Interface edits in a minibinder against a Vibrio GGDEF domain-containing protein

The starting design was an 85-residue minibinder that rested mainly through its second helix on a GGDEF domain-containing protein from Vibrio. All structures and outcomes described here were computed from predictions of the interface, and none was measured.

Target sequence (possibly a single domain): NVMQKYCALEYEDDMSFGLILIDIDHFGLFNNHYGHLEGDIALMRIGYILDHHTKGEDEVFCRIGGEEFALLMIGSEQEEVRLRAECIRQCIEGEGIKHRHNPEGELLTVSVGYSCYKAKGKDFNFDHLYQLSDKALYQAKNHGRNCVRRYEYEPQVFVE

Starting design: MSSDRIERALRSLSDRPALLVMQLEAQLVLMKRSGAREVADEDFDELLEMVRRMRDASSPEELKEIVEEFLEVLDRVIRRARRRR

Here is the predicted structure of the unmutated complex.
Amino acid sequence: NVMQKYCALEYEDDMSFGLILIDIDHFGLFNNHYGHLEGDIALMRIGYILDHHTKGEDEVFCRIGGEEFALLMIGSEQEEVRLRAECIRQCIEGEGIKHRHNPEGELLTVSVGYSCYKAKGKDFNFDHLYQLSDKALYQAKNHGRNCVRRYEYEPQVFVE
Amino acid sequence: MSSDRIERALRSLSDRPALLVMQLEAQLVLMKRSGAREVADEDFDELLEMVRRMRDASSPEELKEIVEEFLEVLDRVIRRARRRR
């Protein structure tokens, strides 16, 4: 939070902030069936795909858990964030990694949650953006997995 | 830079250190976009190198040391930038 204080004092312009969270569907079942070596290879392939979908200096990509990834898009409007999230989901499915024990299909897929809000840089709150995207990811998992969801009911967070 | 400030940062993201690193990198991007032209490229590169070191840290103790160094450098960079205005 010290960093936010110093950085926020440097500028006043409104900016759009988007965060895409990605989680591998049924990855525990994948590892149980194919073993952890194959799981690690799948993680590396997905990481490679996500790195290629990270554009330039205004985007920050990170693996944030054993099967969870994040892409922050600074300065991107909601439609761009939505399209990127769907593109990522489709590209991973299109990689064609077999997941024979996937209850919903035959391929390794991801569920994706995102959110986007506009604020002055001084008002940027990463933890809040993360919480919204995490709720959206939870909704994606509960609505059948292998899909993209946006968290829609925080109107004071996403204005304009 | 006091250890209390560093400890508070680490506590807020202690279970997910990758999120702390992501947040720190996001703040560097915001600093660059703000047009903080008083910040030298060398200072920005130094901060980015420390973020890379944080990502590669092998222990919580190593991560804490790098975060402490990062915050000290960041404070110095911001003070330097403000004097150039």
């Amino acid at each position: 939070n010290v960093m936010q204080k110093y950085c926020a004092l440097e500028y006043e312009d409104d900016m759009s902030f988007g965060l895409i969270l990605i989680d591998i569907d049924h990855f525990g079942l994948f590892n149980n069936h194919y073993g952890h070596l194959e799981g690690d290879i799948a993680l590396m392939r997905i990481g490679y795909i996500l790195d290629h979908h990270t554009k330039g200096e205004d985007e920050v990509f990170c693996r944030i858990g054993g099967e969870e990834f994040a892409l922050l898009m600074i300065g991107s409007e909601q439609e761009e964030v939505r399209l990127r999230a769907e593109c990522i989901r489709q590209c991973i499915e299109g990689e064609g990694i077999k997941h024979r024990h996937n209850p919903e299909g035959e391929l390794l897929t991801v569920s994706v949650g995102y959110s986007c809000y506009k604020a002055k840089g001084k008002d940027f709150n990463f933890d809040h953006l993360y919480q919204l995207s995490d709720k959206a990811l939870y909704q994606a998992k509960n609505h059948g997995r292998n899909c993209v969801r946006r968290y829609e009911y925080e109107p004071q967070v996403f204005v304009e | 830079m006091s250890s209390d400030r560093i400890e508070r940062a680490l506590r807020s993201l202690s279970d997910r250190p990758a999120l702390l690193v992501m947040q720190l990198e996001a703040q560097l991007v915001l600093m660059k976009r703000s047009g903080a032209r008083e910040v030298a490229d060398e200072d920005f590169d130094e901060l980015l190198e420390m973020v890379r070191r944080m990502r590669d840290a092998s222990s919580p103790e190593e991560l804490k040391e790098i975060v402490e160094e990062f915050l000290e450098v960041l404070d110095r960079v911001i003070r330097r930038a403000r004097r150039r205005r």

Along helix 2, binder L19, M22, V29 and L30 covered a largely hydrophobic surface of target strands and loops, reaching helical F126 and Y130. Binder K32 and R33 formed salt bridges with target E57 and D58, respectively. Helices 1 and 4 touched the target's N-terminal segment.

(1) The M22→L mutant ranked about level with the starting design and was not kept. Methionine had reached from helix 2 to target V60, A70, L71, L72 and F126. The shorter, branched leucine retained V60 and F126 and met C62 in place of the others, suggesting that this patch could accept more than one hydrophobic shape.

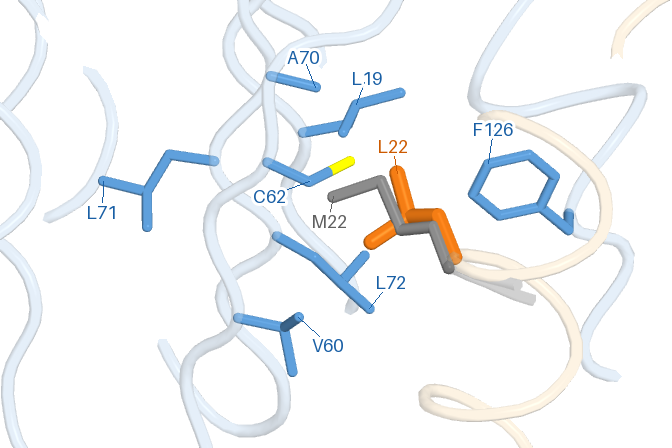
M22→L near target V60, C62, L72 and F126, with the old side chain in gray, the new one in orange and target residues in blue. In every panel, a dashed line is a polar contact in that particular model; the discussion ignores those that don't recur across predictions.

(2) L28→S ranked worse and was dropped. Leucine in helix 2 had lain against target M3, whereas serine hydrogen-bonded to target Y6. Among other rearrangements, binder L74 also moved from M3 to Y6. The new polar contact may not have compensated for lost hydrophobic packing or for serine's weaker preference for helices.

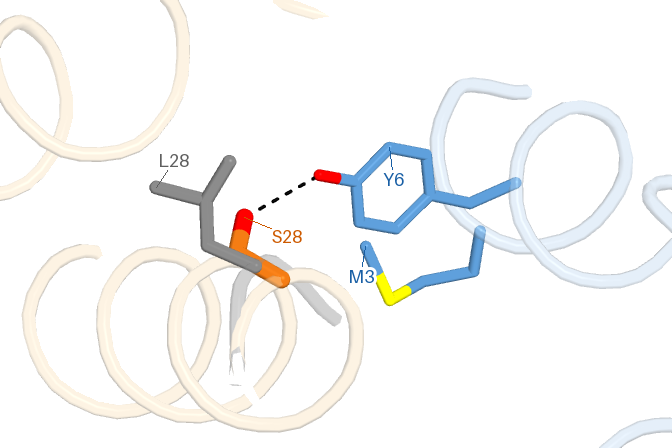
L28→S beside target M3 and Y6.

(3) L19→R + L28→M ranked far lower than the starting design, and the binder could not be placed reliably. Binder L19 had nestled among target I64, F126 and Y130, while L28 had touched target M3. A charge in the hydrophobic site of L19 seemed the likelier cause, but neither edit was tested alone.

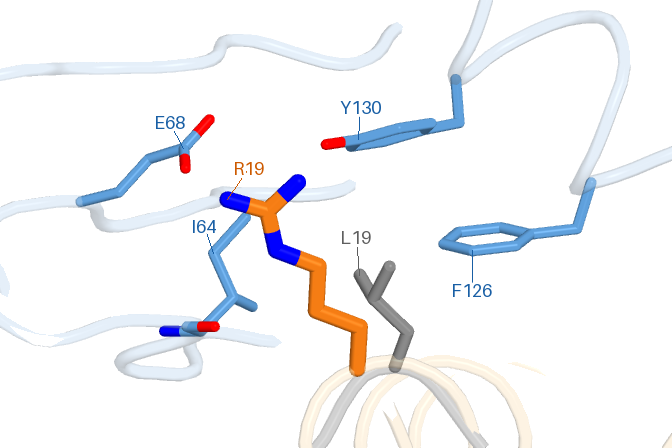
L19→R, superimposed on the earlier design's pose, with target I64, E68, F126 and Y130.

(4) R16→F was predicted to be very harmful. Arginine, in the loop before helix 2, had hydrogen-bonded to target Y130, which a phenylalanine side chain cannot do. Loss of that bond or a change in the loop might have been responsible, although the mutant gave no dependable binding geometry to inspect.

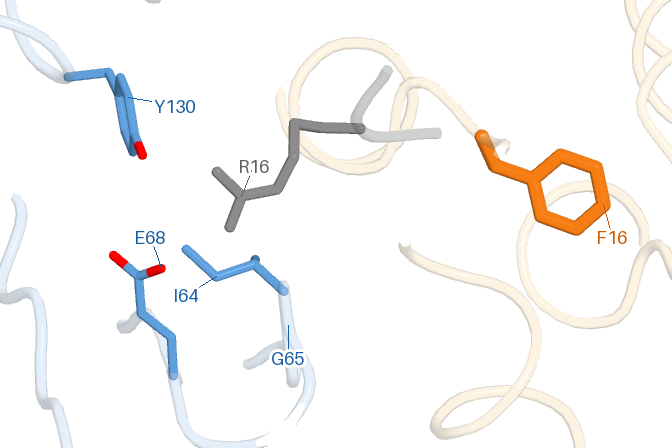
R16→F, overlaid on the earlier design's pose, near target I64, G65, E68 and Y130.

(5) The mutant L30→S + D75→L was far inferior by the score, and its position on the target was uncertain. Binder L30 had sat among target Y11, M15, F17 and F124, an aromatic and hydrophobic cluster that a small, polar serine would fill poorly. D75, in helix 4, had made no consistent target contact, so suspicion fell mainly on position 30.

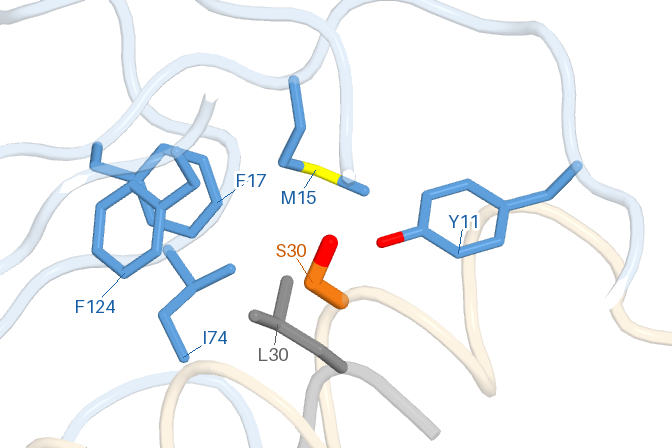
L30→S among target Y11, M15, F17, I74 and F124.

(6) L28→H + I78→L left the ranking essentially unchanged, and the starting design was retained. Binder L28 had touched target M3, and I78 in helix 4 had touched target Y6, but neither replacement engaged the target steadily. The salt bridge from binder K32 to target E57 also disappeared. These contacts therefore looked dispensable, and loss of the L28 contact with M3 was unlikely to explain mutant 2 by itself.

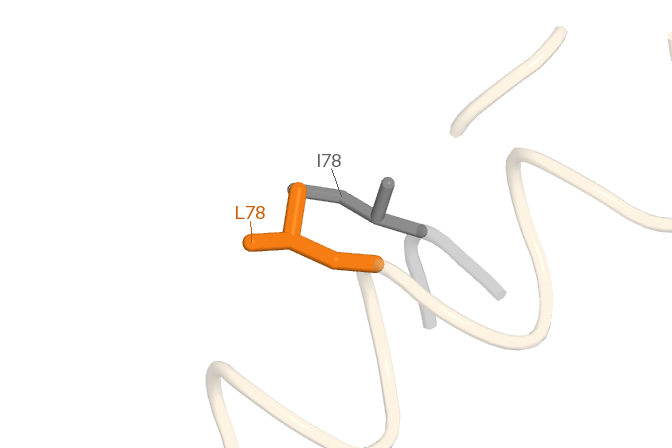
I78→L, with the old binder superimposed on the new pose and no target residue near enough to be drawn.

(7) On its own, L30→S ranked far worse. Again no reliable complex emerged, showing that this edit was sufficient for a drop like that of mutant 5. The cluster around target M15, F17 and F124 apparently needed a substantial nonpolar side chain from the binder.

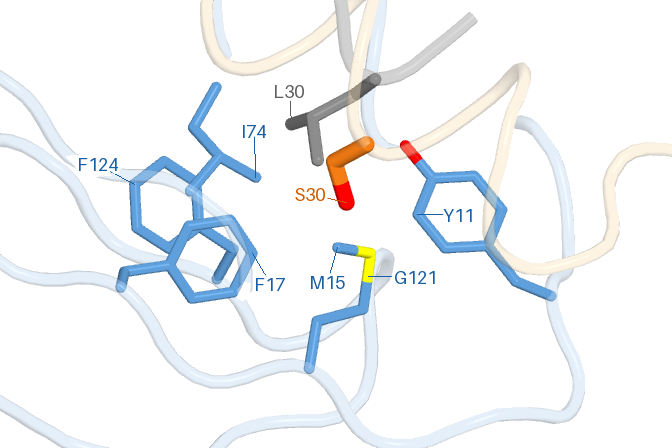
L30→S alone, with target Y11, M15, F17, I74, G121 and F124.

(8) L30→I ranked better and became the best design so far. Isoleucine preserved the contacts with target M15, F17 and F124, and met I74 and G121 instead of Y11. Elsewhere, binder L28 and F70 left target M3. Because the two side chains have the same size and similar hydrophobicity, the gain probably reflected shape, with branching nearer the backbone fitting the cluster better.

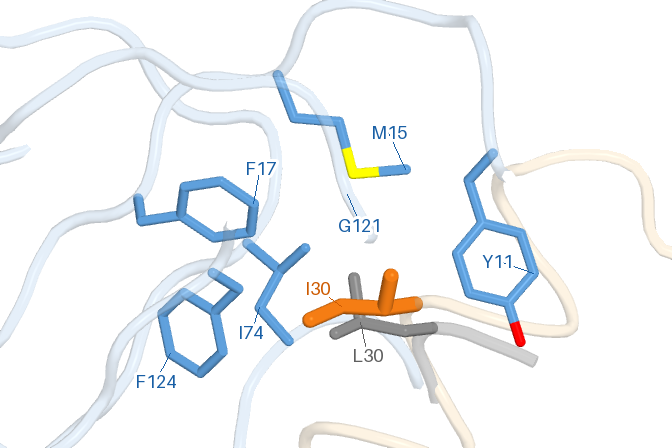
L30→I surrounded by target Y11, M15, F17, I74, G121 and F124.

(9) Added to the I30 design, R8→L + M31→L was predicted to be harmless but brought no gain, and it was not carried forward. Position 8 in helix 1 had no persistent target contact with either side chain. In helix 2, M31 had only grazed target Y11, and L31 only grazed target L9, so neither new leucine seemed to find much surface to cover.

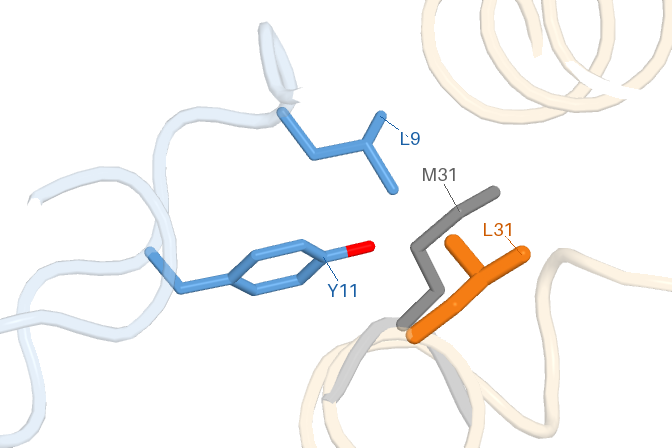
M31→L near target L9 and Y11.

(10) A18→V + Q27→F, both in helix 2, ranked about the same as the I30 design and was set aside. Valine added target C62 to alanine's contact with target I64. Glutamine had merely brushed target F124, while phenylalanine lay against target M3 and Y6. The contacts did not explain why this extra hydrophobic packing brought no advantage.

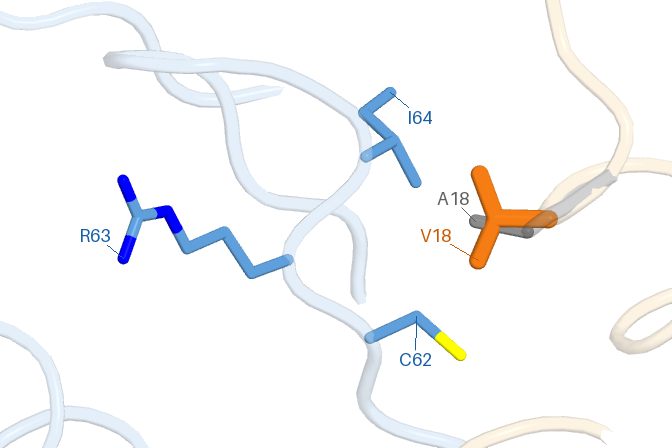
A18→V beside target C62, R63 and I64.

(11) With M22→H + V29→K, the design ranked far lower and had no trustworthy placement. In the I30 design, binder M22 had spread over target V60, F61, C62, A70, L71, L72 and F126, and V29 had touched target D58 and I74. Polar histidine may have suited the nonpolar strand surface poorly, and lysine may have been hard to accommodate beside I74 despite the nearby aspartate. Their effects could not be separated.

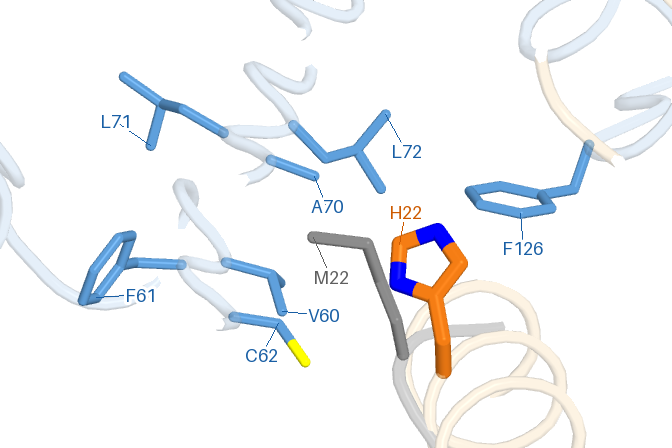
M22→H, placed on the earlier design's pose, with target V60, F61, C62, A70, L71, L72 and F126.

(12) Q23→Y + Q27→E was predicted to bind more tightly, and both helix 2 edits joined I30 in the best design so far. Binder Q23 had touched target F126, whereas tyrosine lay against both F124 and F126. E27, like the glutamine before it, only skimmed F124. The binder also shifted: its R5 gained hydrogen bonds to the backbone of target G121 and K122, while its A18 left target I64 and its I30 left target I74. An aromatic ring against the phenylalanines was a plausible source of the gain, but its contribution was not isolated from that of the glutamate or the shift.

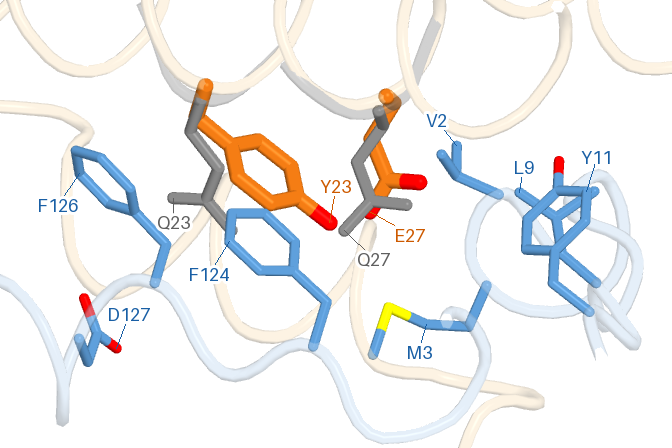
Q23→Y + Q27→E near target M3, Y11, F124, F126 and D127.

(13) E72→H made no appreciable difference to the ranking and was not adopted. Neither glutamate nor histidine at this helix 4 position had a lasting contact with the target, which was consistent with the neutral result of removing the negative charge.

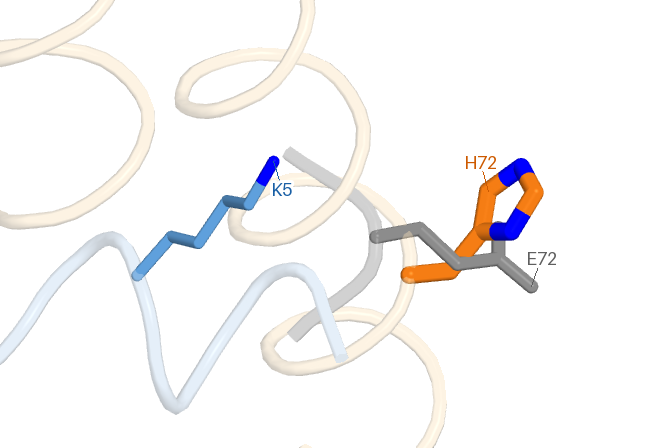
E72→H with target K5.

(14) V29→I + S34→Y, both in helix 2, ranked on a par with the best design so far, which stayed unchanged. Isoleucine touched target D58 and I74, as valine had. Tyrosine kept serine's contact with target Y11, extended to D13 and M15, and hydrogen-bonded to the backbone of D14. Losses elsewhere may have offset this, since binder I30 left target G121, binder K32 lost its salt bridge to E57, and binder R33 no longer lay against D58.

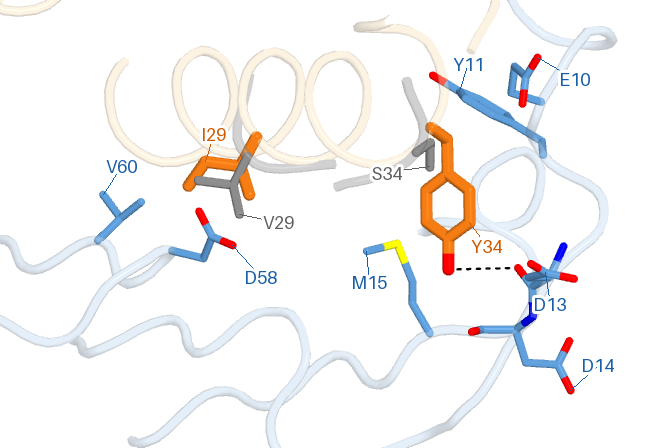
V29→I + S34→Y with target Y11, D13, D14, M15, D58 and V60.

(15) S34→Y + R82→K ranked worse and was discarded. Here binder Y34 met target M15 instead of Y11, without the backbone hydrogen bond of mutant 14. In helix 4, R82 had lightly touched target A8 and L9, whereas K82 had no regular partner, and binder I78 also lost L9. Binder A18 regained target I64. Weaker contact along the target loop from A8 to Y11 might have caused the decline, but tyrosine had also appeared in a neutral mutant, and neither edit could be blamed alone.

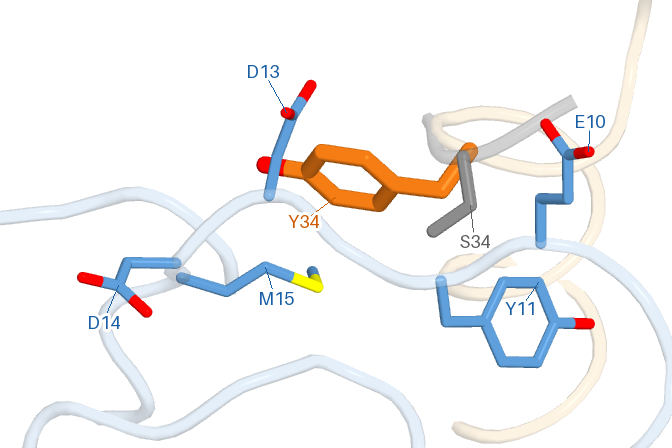
S34→Y beside target E10, Y11, D13, D14 and M15.

The best design overall was mutant 12, carrying Q23→Y + Q27→E + L30→I. It ranked far better than the starting design, and its interface was predicted with confidence.

Final design: MSSDRIERALRSLSDRPALLVMYLEAELVIMKRSGAREVADEDFDELLEMVRRMRDASSPEELKEIVEEFLEVLDRVIRRARRRR

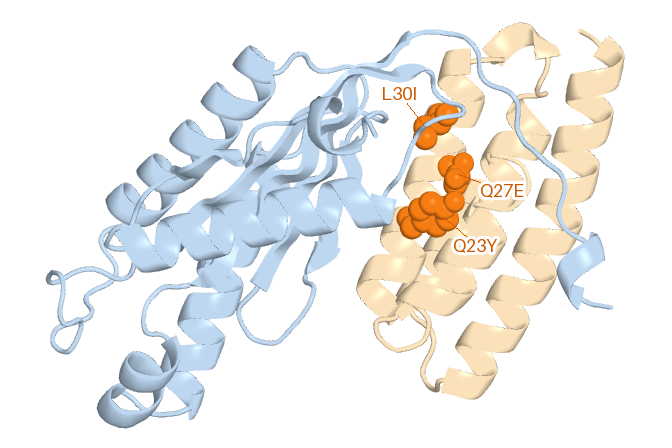
The final complex, with the target in pale blue, the binder in pale orange and the side chains that differ from the start as orange spheres.

For this target, the predictions favored a hydrophobic face on binder helix 2. The clearest preference was at position 30, where isoleucine outranked leucine against target M15, F17 and F124, and serine was very harmful. Methionine or leucine served at position 22 over the target's strands, with L19 against target I64 and Y130 and a branched nonpolar residue at 29 against target I74. Tyrosine at 23, introduced together with E27, was favored beside target F124 and F126. Around this core, the final model had binder K32 and R33 paired with target E57 and D58, and binder R5 hydrogen-bonded to the backbone of the target loop from G121 to F124. The predictions argued against serine at 28 or 30 and phenylalanine at 16 and, less certainly because the edits were paired, against polar or charged residues at 19, 22 and 29. They showed no net benefit from larger side chains at 18, 27 or 34.